Design review of a nanobody against an RCK N-terminal domain-containing protein

Target, an RCK N-terminal domain-containing protein: MLIFGHPLINMQKFSHYKNIFIKTNVNCFDYNEQNIKSAKEEKVDFAIYVKNDDEVLLSNALGAKYILIEDENLAKIASKMAEFYMFDSKILFLLDNLENNLKKAYELSVDGVCLKSHIRQS

Starting nanobody, numbered sequentially along the chain: EVKLVESGGGLVQPGGSLRLSCAASGFTYSISVMGWYRQTPGKQRDLVADIYRDIVTRYGDSVKGRFTISRDNTKNTVYLQMNSLKPEDTAVYYCARHDFTADSLEDYWGQGTQVTVSS

Predicted starting complex, target first:
Amino acid sequence: MLIFGHPLINMQKFSHYKNIFIKTNVNCFDYNEQNIKSAKEEKVDFAIYVKNDDEVLLSNALGAKYILIEDENLAKIASKMAEFYMFDSKILFLLDNLENNLKKAYELSVDGVCLKSHIRQS
Amino acid sequence: EVKLVESGGGLVQPGGSLRLSCAASGFTYSISVMGWYRQTPGKQRDLVADIYRDIVTRYGDSVKGRFTISRDNTKNTVYLQMNSLKPEDTAVYYCARHDFTADSLEDYWGQGTQVTVSS
Repeated sequence: MLIFGHPLINMQKFSHYKNIFIKTNVNCFDYNEQNIKSAKEEKVDFAIYVKNDDEVLLSNALGAKYILIEDENLAKIASKMAEFYMFDSKILFLLDNLENNLKKAYELSVDGVCLKSHIRQS
Repeated sequence: EVKLVESGGGLVQPGGSLRLSCAASGFTYSISVMGWYRQTPGKQRDLVADIYRDIVTRYGDSVKGRFTISRDNTKNTVYLQMNSLKPEDTAVYYCARHDFTADSLEDYWGQGTQVTVSS
């Protein structure tokens, strides 16, 4: 299981995208096809906050490195889609804190977790 | 009762075309993938093509550029247009539907339709 945001675990940095991509970071934004197109043209890593199953499947098809999910039921569905389609994208469940939440993440069968605090303002 | 009803199989010469249809009935869940697998004797079923809703498609390497999958959600029907058919496309073609829920992945299969490509 991937863990983003633990201070003793060295993982790639995440940044909220506003108007400038950070080449070394995973650039995070809501599902938006113009932003996806721009990220692909600049050859940067990106992650997408998804709100429904169409966005889950499209995010993988369009080359997102990570798919960021806050809703438990959507995470369960996304994990099954990821296995069925053999996603290259990794499914990350968003957490406020690691305390008492890692067991839930394992039960969702997601690829990992990401603390919301790991995603920095760009 | 849920079911998948296939049609459109048959005998065709190399270079010819066929169109397979699969009508789904009795399904109430909308988050689904439908598609086509094929099987020759003694081998496992191989993915030919599948489609999520009517927007995301996937093809097996050997059929890319020759086969086109499409879906009419208003009729709950999936189609496989097979062009430039080759003898190696000879197989039983199975319609499949995969329903994703928070609790399970549920798989449904048709009975199969024979496609034979021969001179």

All structures and changes in binding described here were computed, not measured.

1. The first mutant put threonine in place of the nanobody's Ile31 (CDR1) and glycine in place of both Ile55 (CDR2) and Ala102 (CDR3). Ile31 had rested against target Asp53 and Ile55 against target Leu58, while Ala102 met target Asn73 and Lys76 and hydrogen-bonded through its backbone to Lys80. Computed binding fell sharply, and the mutant could not be placed reliably. Lost nonpolar surface and floppier loops may both have contributed. The starting design remained the current lead.

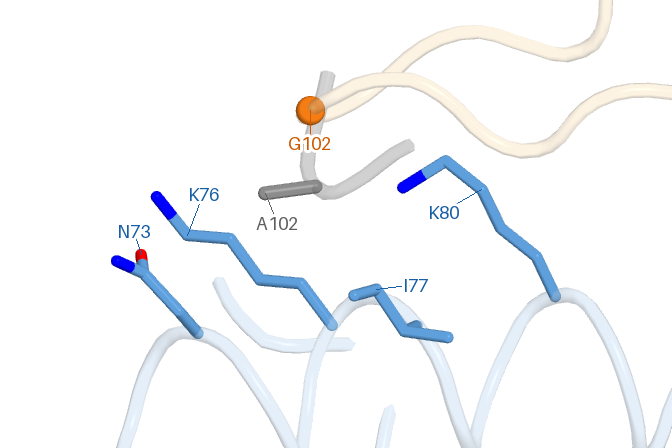
Glycine in place of Ala102, overlaid on the earlier pose by target Asn73, Lys76, Ile77 and Lys80, with the old residue gray, the new orange and the target blue. The close-ups each come from a single predicted structure, whose polar contacts are dashed; the text counts only contacts that most of the models share.

2. Isoleucine went in place of Asp50 and Leu105, threonine in place of Arg53, and tryptophan in place of Val56. Arg53 had formed a salt bridge with target Asp54, and Val56 lay against target Leu57 and Leu58. Asp50 only grazed target Phe84 and Tyr85, as Leu105 did Lys80 and Phe84. This was expected to be a much weaker binder. No dependable complex emerged, though the removed positive charge and the bulky tryptophan were plausible causes.

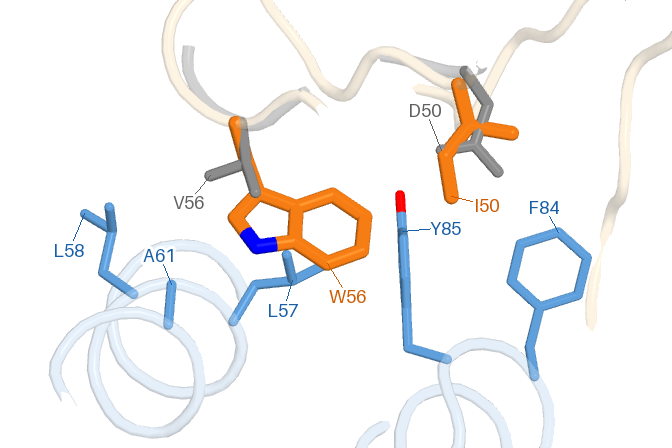
Tryptophan in place of Val56 and isoleucine in place of Asp50, overlaid on the earlier pose by target Leu57, Leu58, Phe84 and Tyr85.

3. Aspartate was tried in place of Val33, a CDR1 residue nestled against target Phe84 and Tyr85. Computed binding went down. The aspartate still met both rings and hydrogen-bonded to Tyr85; elsewhere, nanobody Phe100 reached that tyrosine and Tyr52 lost its packing against target Asp54. The new bond probably did not repay the cost of stripping water from a charged group.

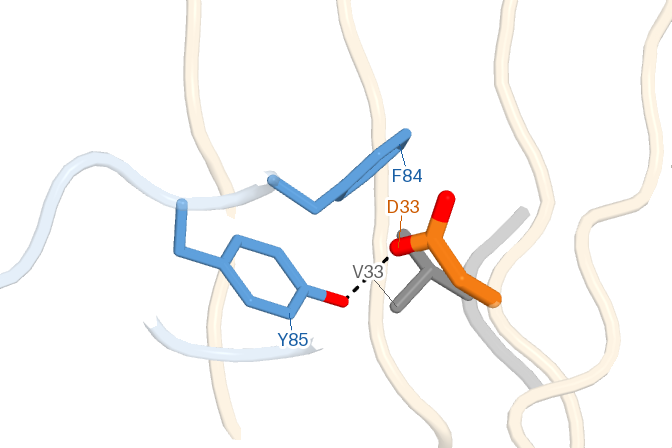
Aspartate in place of Val33, beside target Phe84 and Tyr85.

4. This mutant had phenylalanine in place of Tyr52, threonine in place of Val56, tryptophan in place of His98 and arginine in place of Ser104. Tyr52, in CDR2, had hydrogen-bonded to target Asp54 and pressed against it, Leu57 and Met81. Val56 touched target Leu57 and Leu58, His98 touched target Phe84, and Ser104 skimmed target Lys80. Predicted binding dropped steeply, leaving no trustworthy structure. Removing the tyrosine hydroxyl was one possible cause among several.

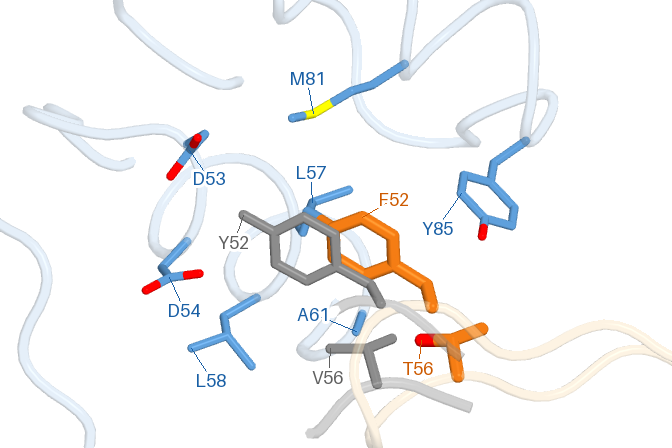
Phenylalanine in place of Tyr52 and threonine in place of Val56, near target Asp54, Leu57, Leu58 and Met81.

5. Lysine went in place of Arg53, the CDR2 residue that lay against target Asp54 in a salt bridge. Computed binding rose greatly, and this became the current lead. Lys53 paired with both target Asp53 and Asp54, and nanobody Leu105 settled against target Phe84. Since the charge was unchanged, the likely explanation was geometric: lysine's compact ammonium group may have fitted the adjacent carboxylates better than arginine's broad, flat guanidinium.

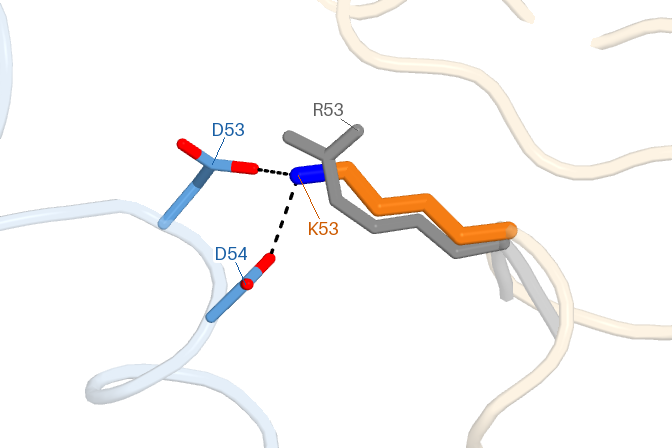
Lysine in place of Arg53, beside target Asp53 and Asp54.

6. Threonine was tried alone in place of Ile31, which in the current lead touched target Asp53 and Ile77. The mutant was expected to be a weaker binder. Thr31 hydrogen-bonded to target Asp53 and reached Met81, but left Ile77. Nanobody Tyr52 and Lys53 lost their bonds to that same aspartate, suggesting that the new hydroxyl competed with existing partners. Val33 also drew away from target Phe84, while Ile55 gained contact with target Leu58.

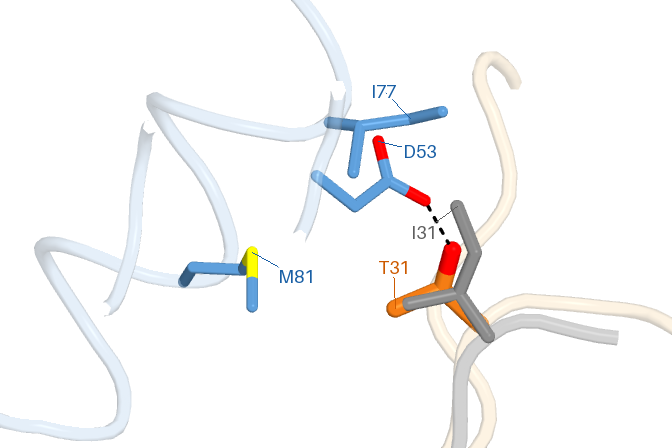
Threonine in place of Ile31, near target Asp53, Ile77 and Met81.

7. Next came arginine in place of Tyr52, which hydrogen-bonded to target Asp53 and Asp54 and leaned on Asp54, Leu57 and Met81. Computed binding went far down, and no clear binding mode was found. Despite the nearby acids, a positive charge was no substitute, perhaps because a flexible chain could not reproduce the ring's fit against leucine and methionine.

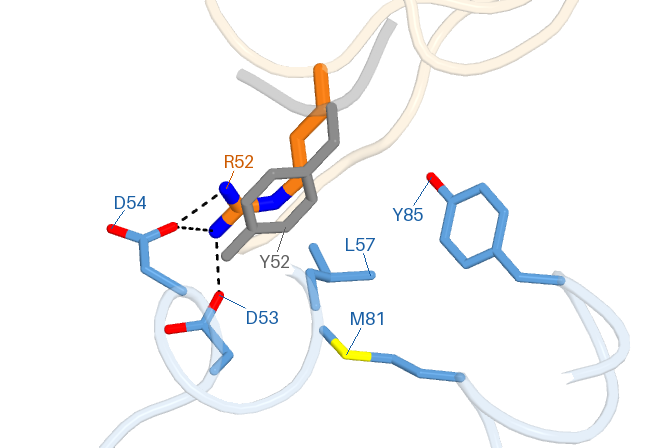
Arginine in place of Tyr52, near target Asp53, Asp54, Leu57 and Met81.

8. Asparagine in place of Asp50 was combined with lysine in place of Arg58 and arginine in place of Ser104. Arg58, in CDR2, had lain along target Tyr85; Asp50 only brushed target Phe84 and Tyr85, and Ser104 target Lys80. A much weaker binder was predicted, with its position unresolved. Lysine may have covered the tyrosine ring less well than arginine, but its effect could not be separated from the others.

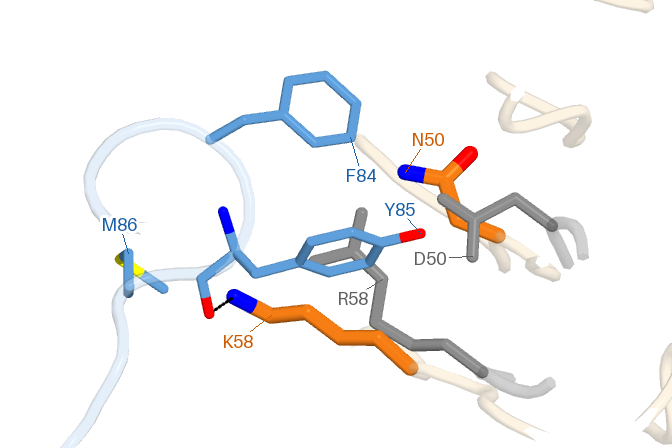
Lysine in place of Arg58 and asparagine in place of Asp50, near target Phe84, Tyr85 and Met86.

9. Glutamine went in place of Thr101, a CDR3 residue in glancing contact with target Ile77 and Lys80. Computed binding declined. The glutamine stayed just as peripheral, and nanobody Leu105 slipped off target Phe84. These small shifts did not clearly explain the result.

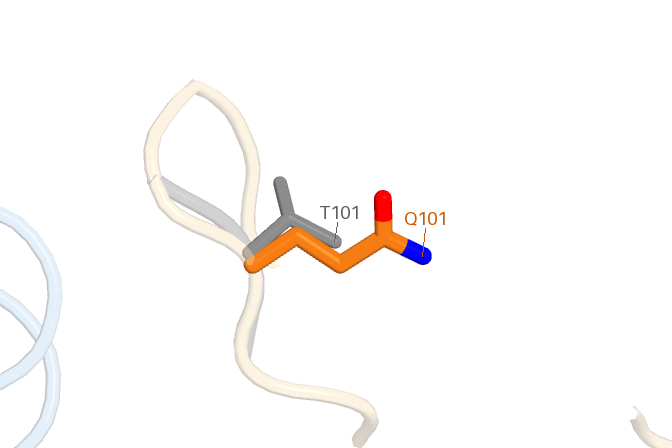
Glutamine in place of Thr101, with no target residue close enough to draw.

10. This mutant carried isoleucine in place of Val56, alanine in place of Ser104 and threonine in place of Glu106. Val56 had sat against target Leu57; in CDR3, Ser104 grazed target Lys80 and Glu106 had no lasting contact. Computed binding went up, and all three mutations joined Lys53 in the current lead. Ile56 met target Leu58, while Ala104 and Thr106 stayed peripheral. Nanobody Arg58 gained a hydrogen bond to the backbone of target Phe84, although Tyr52 eased off target Met81 and Leu105 off Phe84. The larger nonpolar side chain may have suited the leucine patch, but it was never tested alone.

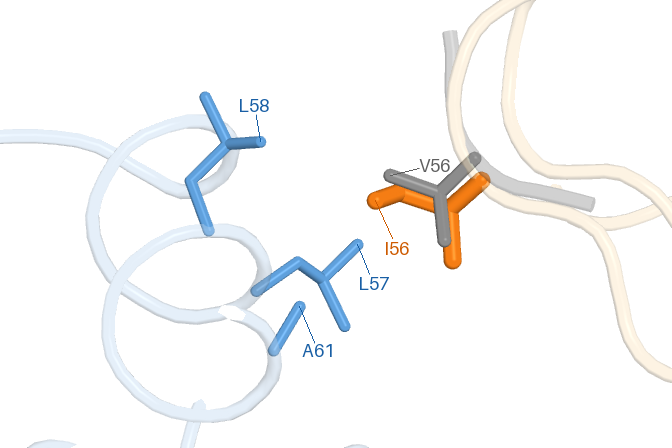
Isoleucine in place of Val56, near target Leu57, Leu58 and Ala61.

11. Serine was put in place of the nanobody's own Asp54, a CDR2 residue without a persistent target contact. Computed binding was essentially unchanged, so the mutation was not kept. Serine found no partner either, consistent with a side chain outside the interface.

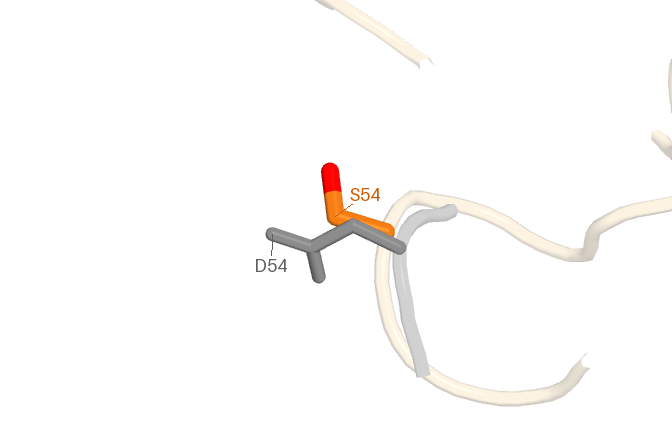
Serine in place of nanobody Asp54, with no target residue close enough to draw.

12. Asparagine went in place of Tyr52, leucine in place of Thr101 and glycine in place of Ala102. Tyr52 had engaged target Asp53, Asp54 and Leu57, Thr101 skimmed target Ile77 and Lys80, and Ala102 met target Asn73, Lys76 and Lys80. Predicted binding fell heavily, and the complex was too uncertain to interpret. Losing the ring and loosening CDR3 could have disturbed separate parts of the interface at once.

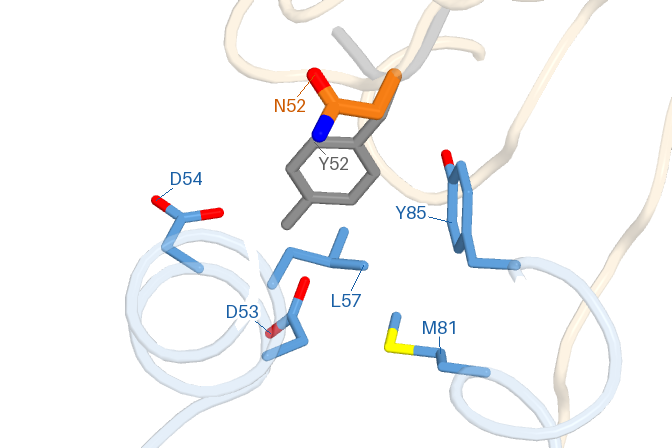
Asparagine in place of Tyr52, overlaid on the earlier pose by target Asp53, Asp54 and Leu57.

13. The mutations here were isoleucine in place of Val33, phenylalanine in place of Tyr52 and glycine in place of Ala104. Val33 had touched target Phe84 and Tyr85, Tyr52 bonded to target Asp53 and Asp54, and Ala104 brushed target Lys80. The mutant was expected to bind far more weakly and had no reliable placement. As in mutant 4, the missing hydroxyl was a suspect, though crowding at position 33 or a looser CDR3 was also possible.

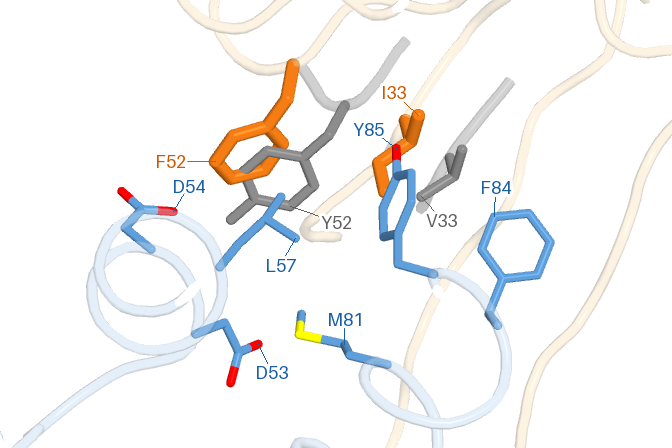
Phenylalanine in place of Tyr52 and isoleucine in place of Val33, near target Asp53, Asp54, Phe84 and Tyr85.

14. Threonine in place of Ile31 was tried on the updated lead, where the isoleucine still touched target Asp53 and Ile77. Computed binding held about level, and the current lead stayed. Thr31 again bonded to target Asp53 and traded Ile77 for Met81, while nanobody Tyr52 lost its bond to the aspartate. Less was disturbed elsewhere than in mutant 6, which may explain the more even exchange.

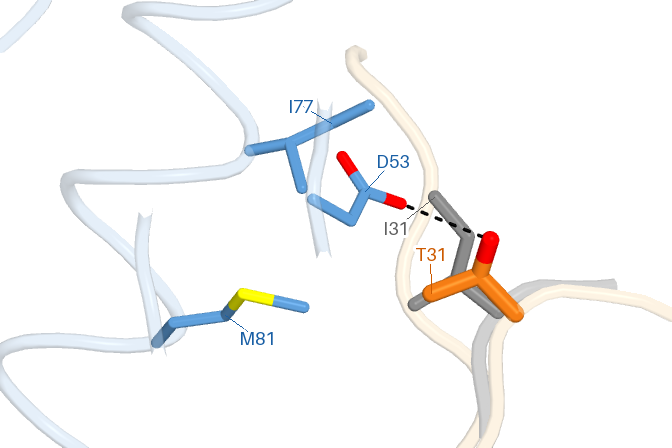
Threonine in place of Ile31, beside target Asp53, Ile77 and Met81.

15. Arginine went in place of Asp50, in CDR2 at the fringe of target Phe84 and Tyr85. A large loss of computed binding followed, with no well-defined complex. The long, positive side chain may have crowded those rings or repelled nanobody Arg58; the original light contacts offered no firm explanation.

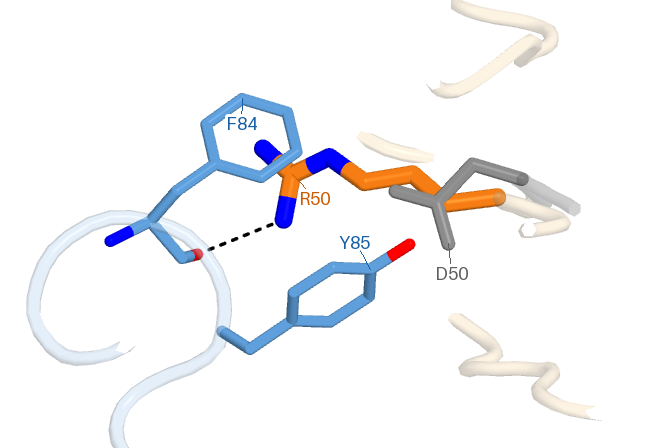
Arginine in place of Asp50, near target Phe84 and Tyr85.

16. This mutant combined asparagine in place of Tyr52, glutamate in place of Asp103 and glycine in place of Leu105. Tyr52 had engaged target Asp53, Asp54 and Leu57; both CDR3 residues lightly touched target Lys80, and Leu105 also Phe84. Computed binding sank a long way. Asn52 bonded to target Tyr85 instead, and Val33 lost contact with that ring. New backbone bonds from Thr101 and Glu103 to target Lys80, and contact between Ile55 and target Asp54, did not compensate. Asparagine was probably too short to do the tyrosine's job, though the CDR3 mutations may also have mattered.

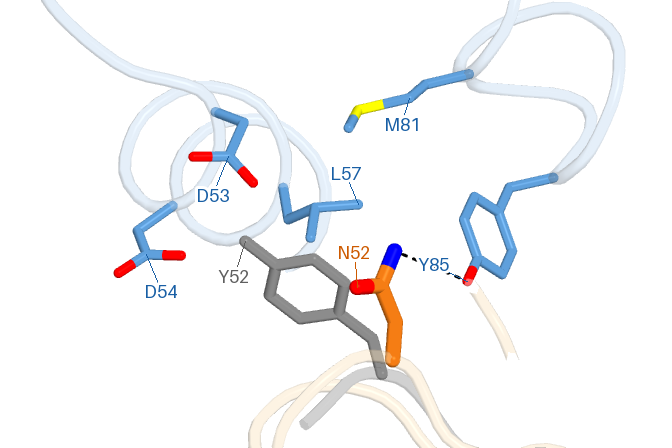
Asparagine in place of Tyr52, near target Asp53, Asp54, Leu57 and Tyr85.

17. Asparagine went in place of Tyr29 and Ser32 in CDR1, and threonine in place of Ile31 and CDR3's Asp107. Only Ile31 had steady contacts, with target Asp53 and Ile77. The mutant was expected to be a stronger binder and became the current lead. Thr31 touched and hydrogen-bonded to target Asp53, while Tyr52 lost its bonds to that residue and to the backbone of target Asp54. The other new residues had no steady partners. Since Thr31 alone had not helped, they may have acted indirectly, but the contacts did not explain the gain.

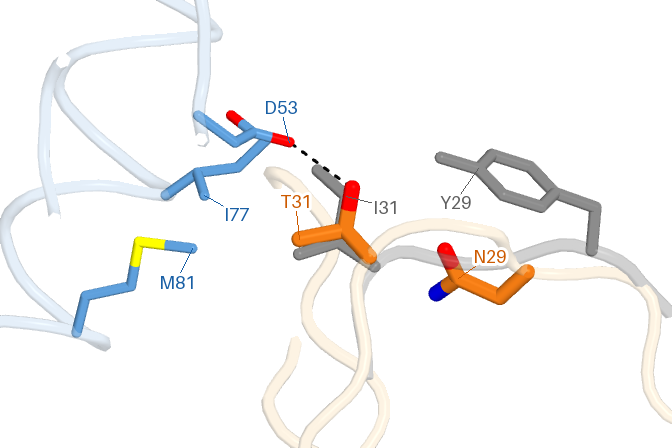
Threonine in place of Ile31 and asparagine in place of Tyr29, with target Asp53, Ile77 and Met81.

Mutant 17 was the best overall and was predicted to bind far more strongly than the starting nanobody. It carried Asn29, Thr31, Asn32, Lys53, Ile56, Ala104, Thr106 and Thr107.

Final sequence: EVKLVESGGGLVQPGGSLRLSCAASGFTNSTNVMGWYRQTPGKQRDLVADIYKDIITRYGDSVKGRFTISRDNTKNTVYLQMNSLKPEDTAVYYCARHDFTADALTTYWGQGTQVTVSS

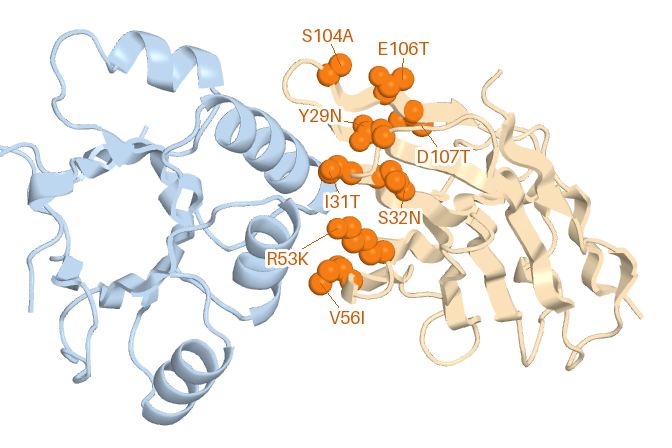
The final complex, with the target pale blue, the nanobody pale orange and side chains that differ from the start as orange spheres.

The predictions favored a binder that paired with the target's Asp53 and Asp54 while covering the neighboring nonpolar helical surface. Lysine at nanobody position 53 gave the only isolated gain, and in the final complex it bridged to target Asp54. Tyrosine at 52 offered a hydroxyl to that aspartate and a ring to target Leu57; every mutant lacking it was expected to bind much more weakly. Position 31 met target Asp53 with isoleucine or, depending on the surrounding sequence, threonine.

Around target Leu58, Phe84 and Tyr85, the predictions favored branched nonpolar residues at nanobody positions 33, 55 and 56, with Ile56 finally lying against Tyr85. Arg58 and His98 also covered the target's aromatic pair. In CDR3, Phe100, never varied, spanned target Lys80, Met81 and Phe84, while the small Ala102 fitted against target Asn73 and Lys76 and bonded through its backbone to Lys80.

Single mutations argued against aspartate at 33, arginine at 50 or 52, and glutamine at 101. Glycine in the contact loops and tryptophan at 56 or 98 also accompanied large predicted losses, but only alongside other mutations, so the case against them was less certain.